The target is bS18, a bacterial protein of the small ribosomal subunit. Its site combines helical residues with two loop stretches, one rich in lysine and the other largely hydrophobic. The binder is a nanobody, numbered sequentially along its chain.

Target sequence: MNKMPTTPRKEAPRGRAKSRTECKVCEHDLMLTYKQPDELKRYMNKLGKILPRRASRLCAKHQRQLSREVKRARKMALLPYEVEP

Starting binder: QVQLQESGGGLVQAGGSLRLSCAKSGRLSSNYSMGWFRQAPGKEREFVAAINWNTGITNYADSVKGRFTILRDKGMNTAYLQMNSLEPEDTAVYYCAAPELLSGRVPTEIFWGQGTQVTVSS

A model of the two together, with the target as the first chain:
């Protein structure tokens, strides 16, 4: 008896780096700051990991800023660190 | 549900010392820092100090470095803030804080204590 795969997607990995005009932070002039941890959480998964660029859809500049601000928030007890599965 | 309870605040003369405690109960995710923040009347809440619960690595605001020491006792589930050489500008309500990991799509809350008043008289 054959069971269908539970993950039907076959597309190439998503989340390739975006140009500045395609990056939502660039396009909408959003703020990535440790002072607004709720905004940073949009770019983190349920295990507390920062999303890779393919998933975050941020340009390289804003991905670096995201990483810096999340790490800063963690040190200041405003965001948790990653948990191991 | 996580609960944080501060204690140890009060009135002290300039140059004096106080030790704040923050006892936690309930379940937290396993990897976080506990921190202290403070808020003076008419000012924004500002970071004071934090300690990584697992490693014990500390971070301090520049304004308190060398005067304040954050400690934790994992067995008592308690963080402490030892405040020495207190100055009138340290007067504020002090809050302890611990973040919780995201749960689904709902924003993860930062758990805050009720606050404890520290007043430093000149």
């Amino acid at each position: 008896m054959n069971k269908m795969p539970t993950t039907p997607r076959k597309e190439a990995p998503r989340g390739r780096a975006k140009s500045r005009t395609e990056c939502k932070v660039c396009e909408h002039d959003l703020m990535l700051t440790y002072k607004q941890p709720d905004e940073l959480k949009r770019y983190m998964n349920k295990l507390g990991k920062i999303l890779p660029r393919r998933a975050s859809r941020l340009c390289a500049k804003h991905q670096r800023q995201l990483s810096r601000e999340v790490k800063r928030a963690r040190k200041m007890a405003l965001l948790p660190y990653e948990v191991e599965p | 549900q996580v609960q944080l309870q501060e204690s140890g605040g009060g009135l002290v003369q300039a140059g004096g010392s106080l030790r704040l405690s923050c006892a936690k109960s309930g379940r937290l995710s396993s990897n976080y820092s506990m921190g202290w923040f403070r808020q003076a009347p008419g000012k924004e809440r500002e970071f004071v100090a934090a300690i990584n619960w697992n490693t014990g690595i500390t971070n301090y605001a520049d304004s308190v470095k060398g005067r304040f020491t954050i400690l934790r006792d994992k067995g008592m589930n308690t963080a402490y803030l030892q405040m020495n050489s207190l100055e009138p500008e340290d007067t504020a309500v002090y809050y302890c804080a611990a973040p919780e990991l995201l749960s689904g799509r709902v924003p993860t809350e930062i758990f805050w204590g009720q606050g404890t008043q520290v007043t430093v008289s000149s």

Nothing here is measured: every structure and every effect on binding is a computed prediction.

At the start, the binder's CDR3 does much of the work. P99 rests against target residues A77 to P80, L101 against L47, G48, P80 and V83, and I110 against P37 and L78. In CDR1, N31 hydrogen-bonds with the backbone of the target's Y81 and E82, and S33 meets A77. Framework F37 covers target L78, while framework F47 and CDR2's A50 cover M76. Each candidate makes its swaps in the running best and is compared with it.

With V106D+T108I, the binder is predicted to bind the target more avidly. In CDR3, V106 has no lasting contact, whereas D106 forms a salt bridge with target K41. I108 keeps threonine's backbone hydrogen bond to K41 and adds packing against K41, M44 and P80. The binder's P107 now meets K46, though N31 loses its backbone bond to Y81. A lysine offers both a charged tip and a greasy stem, and the pair seems to use both. These swaps enter the running best.

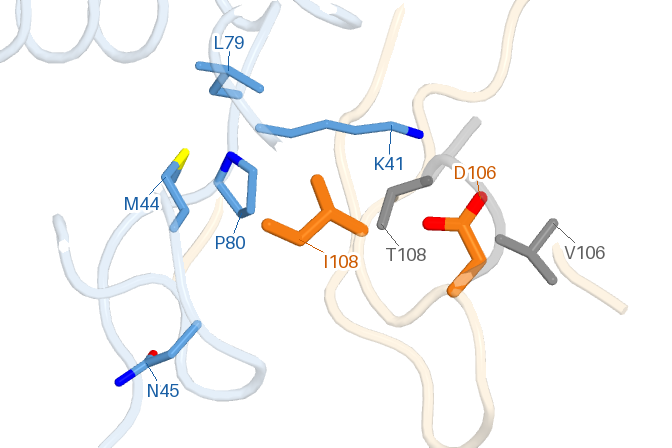
T108I and V106D near target K41, M44 and P80, with old side chains gray, new ones orange and target residues blue. Here and below, any dashes link polar atoms that lie close in one sampled model; the description keeps to bonds found in a majority of the models.

Variant G35S+L101F has a predicted affinity about level with the running best. CDR1's G35 only grazes target A77, while S35 hydrogen-bonds to the M76 backbone. F101 keeps leucine's partners and adds K46. Elsewhere, the binder's N59 bonds to the K75 backbone and E109 pairs with K41. The extra contacts bring no evident gain, and neither swap is kept.

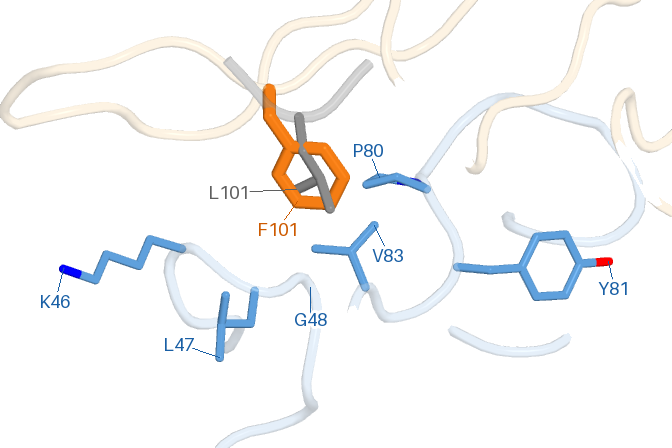
L101F beside target K46, L47, G48, P80 and V83.

N52G+P99R leaves the nanobody a far weaker binder in the model. No reliable pose emerges, so there are no new contacts to read. CDR2's N52 scarcely reaches target Y81, but P99 sits centrally on A77 to P80, where a long, charged arginine is probably unwelcome.

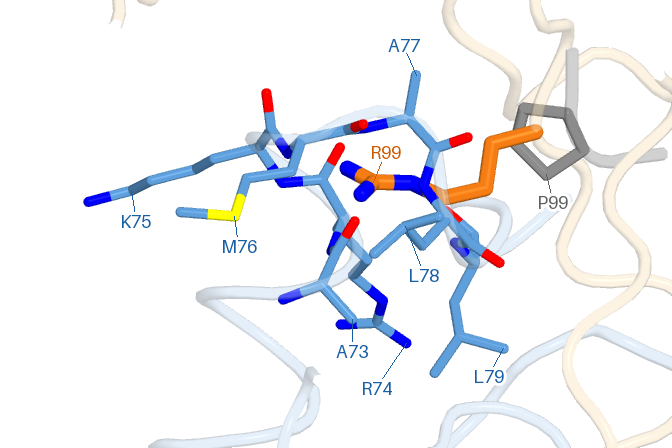
P99R overlaid on the earlier pose, near target M76, A77 and L78.

With N52W+P99R, the binder is expected to bind much less avidly, again without a dependable pose. The result is alike whether position 52 is tiny or bulky, which points toward the shared arginine without proving it responsible.

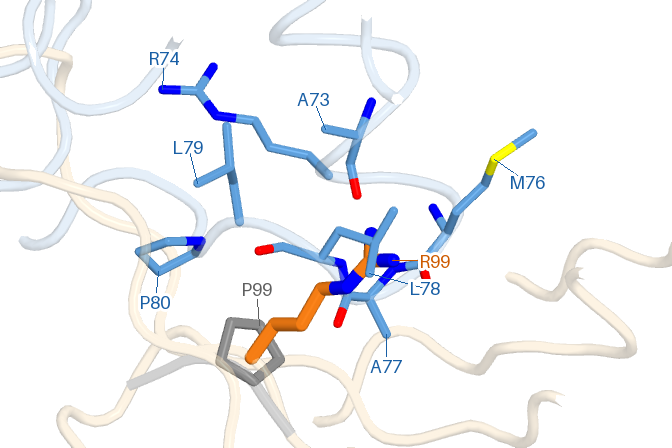
P99R overlaid on the earlier pose, near target A77 to P80.

For G35V+P99F, computed affinity falls far below the running best, and the model cannot place the binder with confidence. Phenylalanine is hydrophobic, so charge cannot be the whole difficulty at position 99. Proline's compact ring and constrained backbone may matter, though V35 could also crowd target A77.

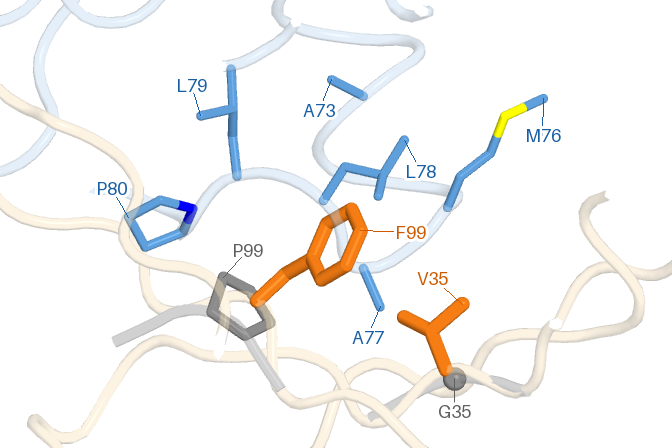
P99F and G35V overlaid on the earlier pose, near target M76 to P80.

A50S+I108E makes for a much weaker predicted binder, with no settled pose. Both swaps put polar groups where hydrocarbon meets the target: A50 on M76, and I108 on K41, M44 and P80. Glutamate might pair with the lysine, but it would be costly to bury against methionine and proline.

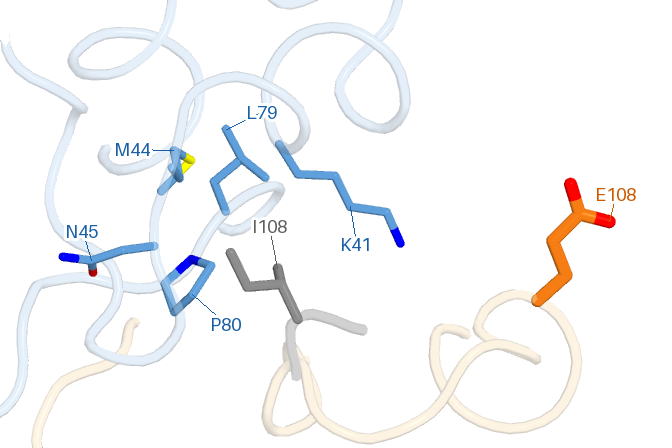
I108E overlaid on the earlier pose, near target K41, M44 and P80.

With A50L+P107E, the binder is predicted to hold the target far less well, and its placement is uncertain. Leucine may be too large for alanine's spot against target M76. Glutamate looks a natural partner for K46, but replacing P107 also removes a restraint on CDR3.

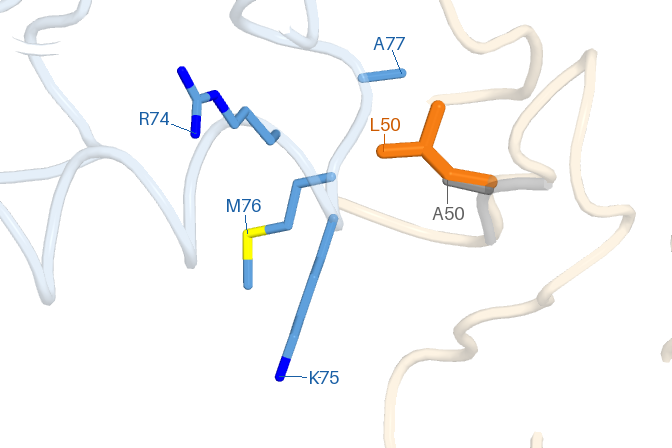
A50L overlaid on the earlier pose, near target K75, M76 and A77.

Variant I108L+I110S shows a large drop in modelled affinity. L108 still lies against target K41, M44 and P80 but loses the backbone hydrogen bond. S110 trades packing on P37 and L78 for a bond to the L78 backbone. The D106 salt bridge also goes, as does the packing of the binder's S33 and P107. The spread of these losses suggests that the loop sits differently.

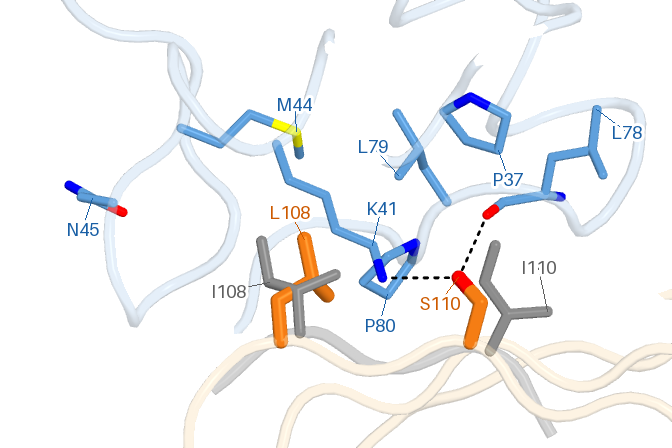
I108L and I110S among target P37, K41, M44, L78 and P80.

S33V+A50F leaves a far weaker binder by prediction, with no trustworthy pose. Two small side chains, lying against target A77 and M76 respectively, both grow. The likely trouble is lack of room, even for groups that match the surface in hydrophobicity.

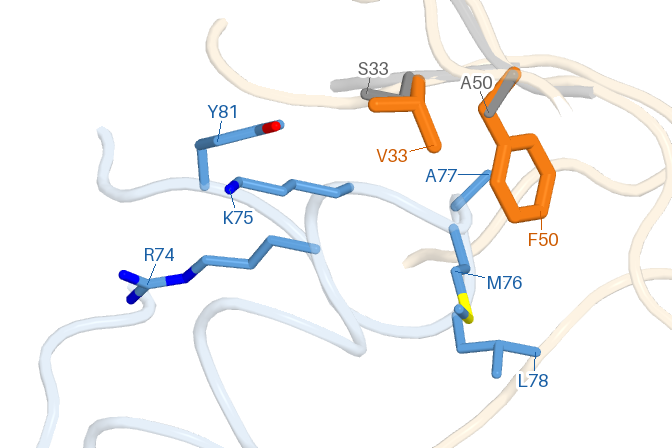
S33V and A50F overlaid on the earlier pose, near target M76 and A77.

With G35L+A97F, the binder is expected to bind far less avidly, and no convincing pose is found. G35 and CDR3's A97 each just brush target A77. Such light contact need not mean free space: bulk here may push the target away or disturb the nanobody's own packing.

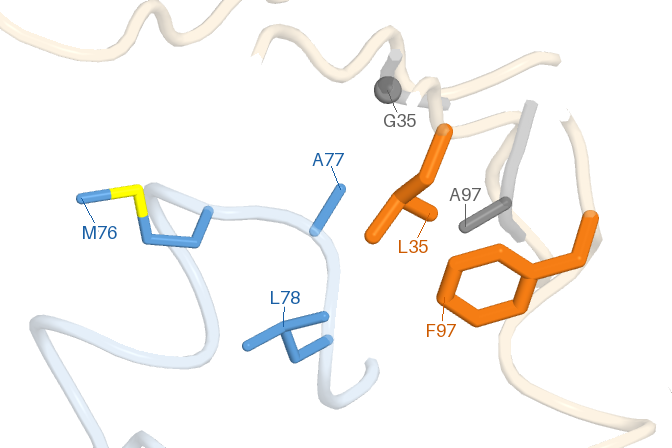
G35L and A97F near target M76, A77 and L78.

For E100L+I110L, predicted affinity rises above the running best. In CDR3, L100 only skims target P80, as glutamate does. L110 keeps L78 but gives up P37, and the binder's N31 regains its backbone bond to Y81. The contacts explain little, though shedding a charge near a hydrophobic stretch may help. Both swaps are carried forward.

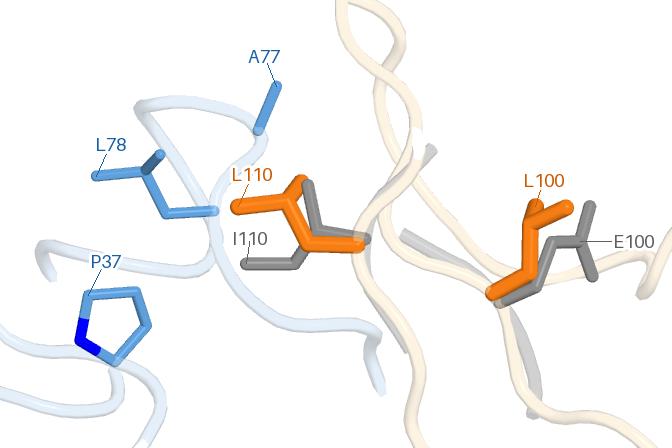
I110L and E100L, with target P37, A77 and L78.

P99I+L101I yields a much weaker predicted binder that has no reliable pose. The original residues together cover target L47, G48, A77 to P80 and V83. Isoleucine preserves their greasiness but branches next to the backbone, so shape is the more plausible problem.

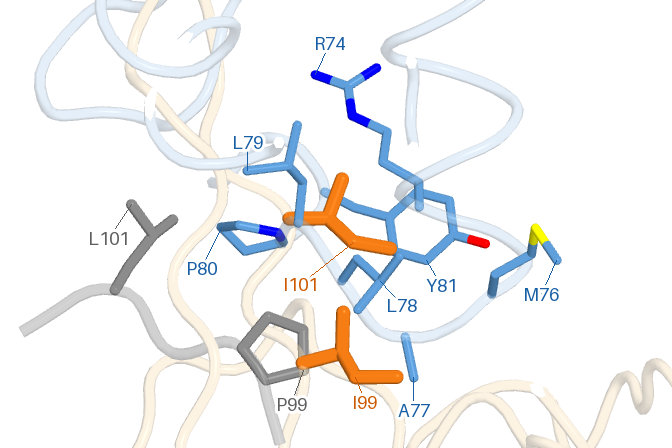
L101I and P99I overlaid on the earlier pose, near target A77 to Y81.

With A50G+N52Q, the binder is predicted to bind less avidly. G50 loses alanine's contact with target M76 and only grazes K75, against which the binder's N59 now packs. The longer Q52 hydrogen-bonds to Y81 and lies against it, but N31 loses both its packing and its backbone bond there. The new contacts apparently fail to repay the old.

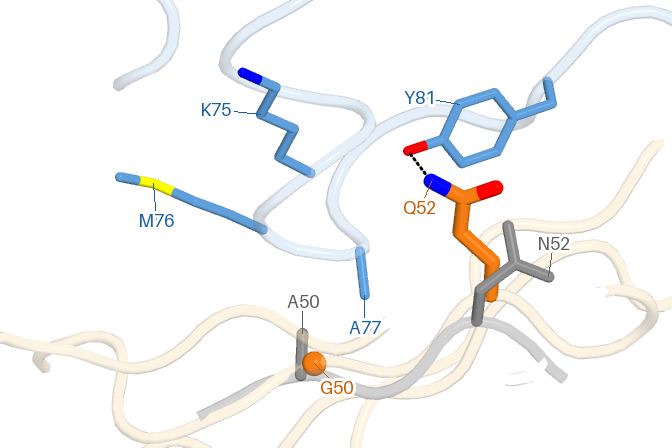
A50G and N52Q near target K75, M76 and Y81.

Variant L100E+I108T has lower computed affinity than the running best. Both swaps restore starting residues. E100 has no steady partner, and T108 keeps target K41 and P80 but misses M44. The binder's N52 and P107 gain contact with Y81 and N45, while N31's backbone bond to Y81 and S33's packing are lost. This supports L100 and I108 as a pair without separating them.

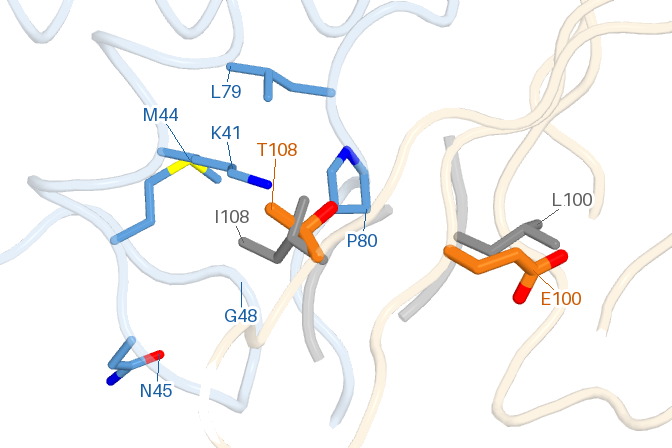
I108T and L100E near target K41, M44 and P80.

S33M+L101F leaves the nanobody a far weaker binder in the model, with no clear pose. F101 is tolerated earlier alongside S35, albeit in a different background, so suspicion falls on the long methionine replacing serine against target A77.

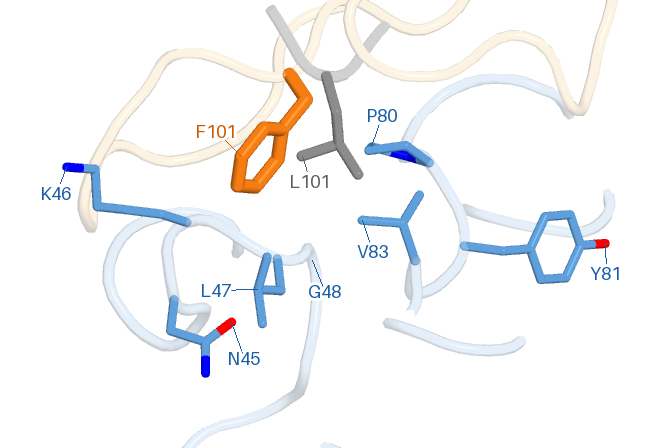
L101F overlaid on the earlier pose, near target L47, G48, P80 and V83.

With N31H+L101M, the binder is predicted to bind much less avidly. H31 retains the backbone bond and packing with target Y81 but loses asparagine's hydrogen bond to the E82 backbone. M101 keeps leucine's partners and adds K46. The missing bond may contribute, but these modest changes do not account for so large a fall.

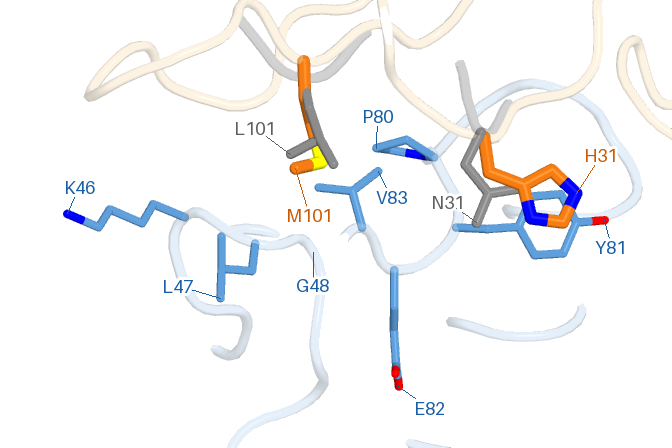
L101M and N31H near target K46, L47, Y81 and E82.

For P99V+P107L, modelled affinity drops steeply and the pose becomes uncertain. CDR3 loses the proline on target A77 to P80 and the one on K46. The replacements are hydrophobic, but probably cannot hold the loop in the same shape.

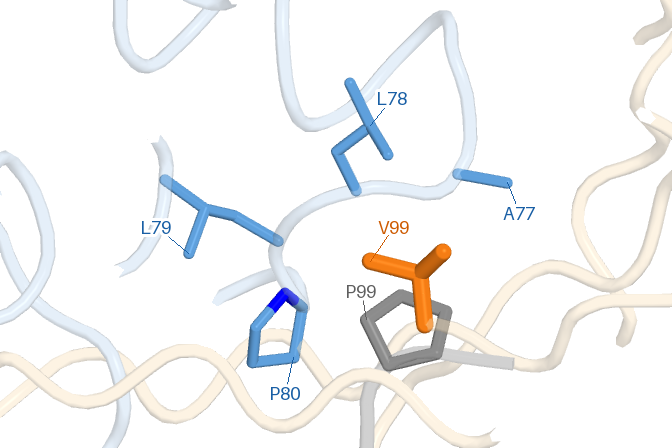
P99V overlaid on the earlier pose, near target A77 to P80.

N31Q+L101R makes a far weaker predicted binder, without a dependable pose. Glutamine's extra carbon may misplace the amide near target E82. Arginine brings charge to leucine's hydrophobic seat on L47, P80 and V83, close to the positive K46.

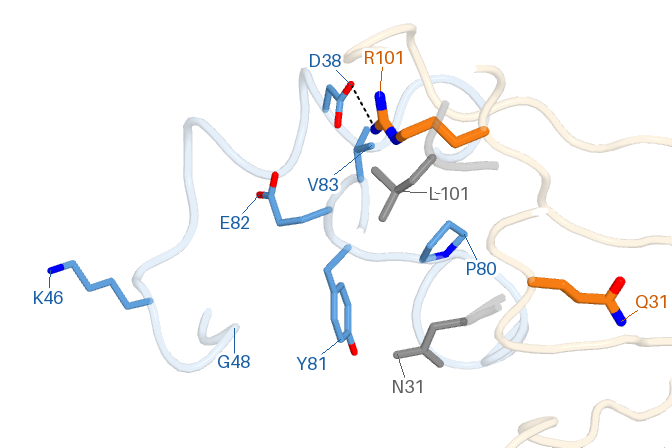
L101R and N31Q near target K46, P80, Y81, E82 and V83.

The best design overall carries E100L+V106D+T108I+I110L and is predicted to bind far better than the start. Its interface is confidently modelled and includes framework W112 against target L78, although the D106 salt bridge is not among its final contacts.

Final binder: QVQLQESGGGLVQAGGSLRLSCAKSGRLSSNYSMGWFRQAPGKEREFVAAINWNTGITNYADSVKGRFTILRDKGMNTAYLQMNSLEPEDTAVYYCAAPLLLSGRDPIELFWGQGTQVTVSS

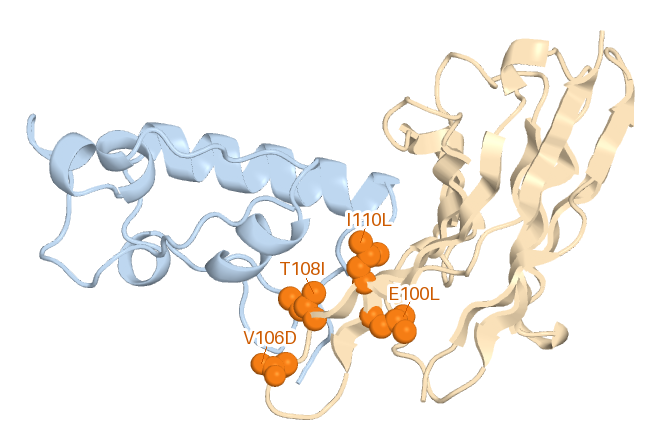
The whole final complex, with the target pale blue, the binder pale orange and side chains that differ from the start as orange spheres.

The predictions favor a binder that fits closely around the target's M76 to P80 stretch. In CDR3, that means proline at 99, leucine at 101 against target L47, P80 and V83, and isoleucine at 108 against K41, M44 and P80. Leucine at 110 and the framework aromatics cover L78 and M76. Asparagine at 31 secures the Y81 and E82 backbone, while P107, L100 and D106 complete the preferred loop.

They also favor keeping binder positions 33, 35, 50 and 97 small, with alanine's methyl retained at 50. Replacing P99, adding bulk opposite target M76 and A77, and putting charge at 101 or 108 are best avoided. Because every swap comes with a partner, these preferences are inferred from patterns, and the clearest is that preserving the fit counts for more than adding contacts.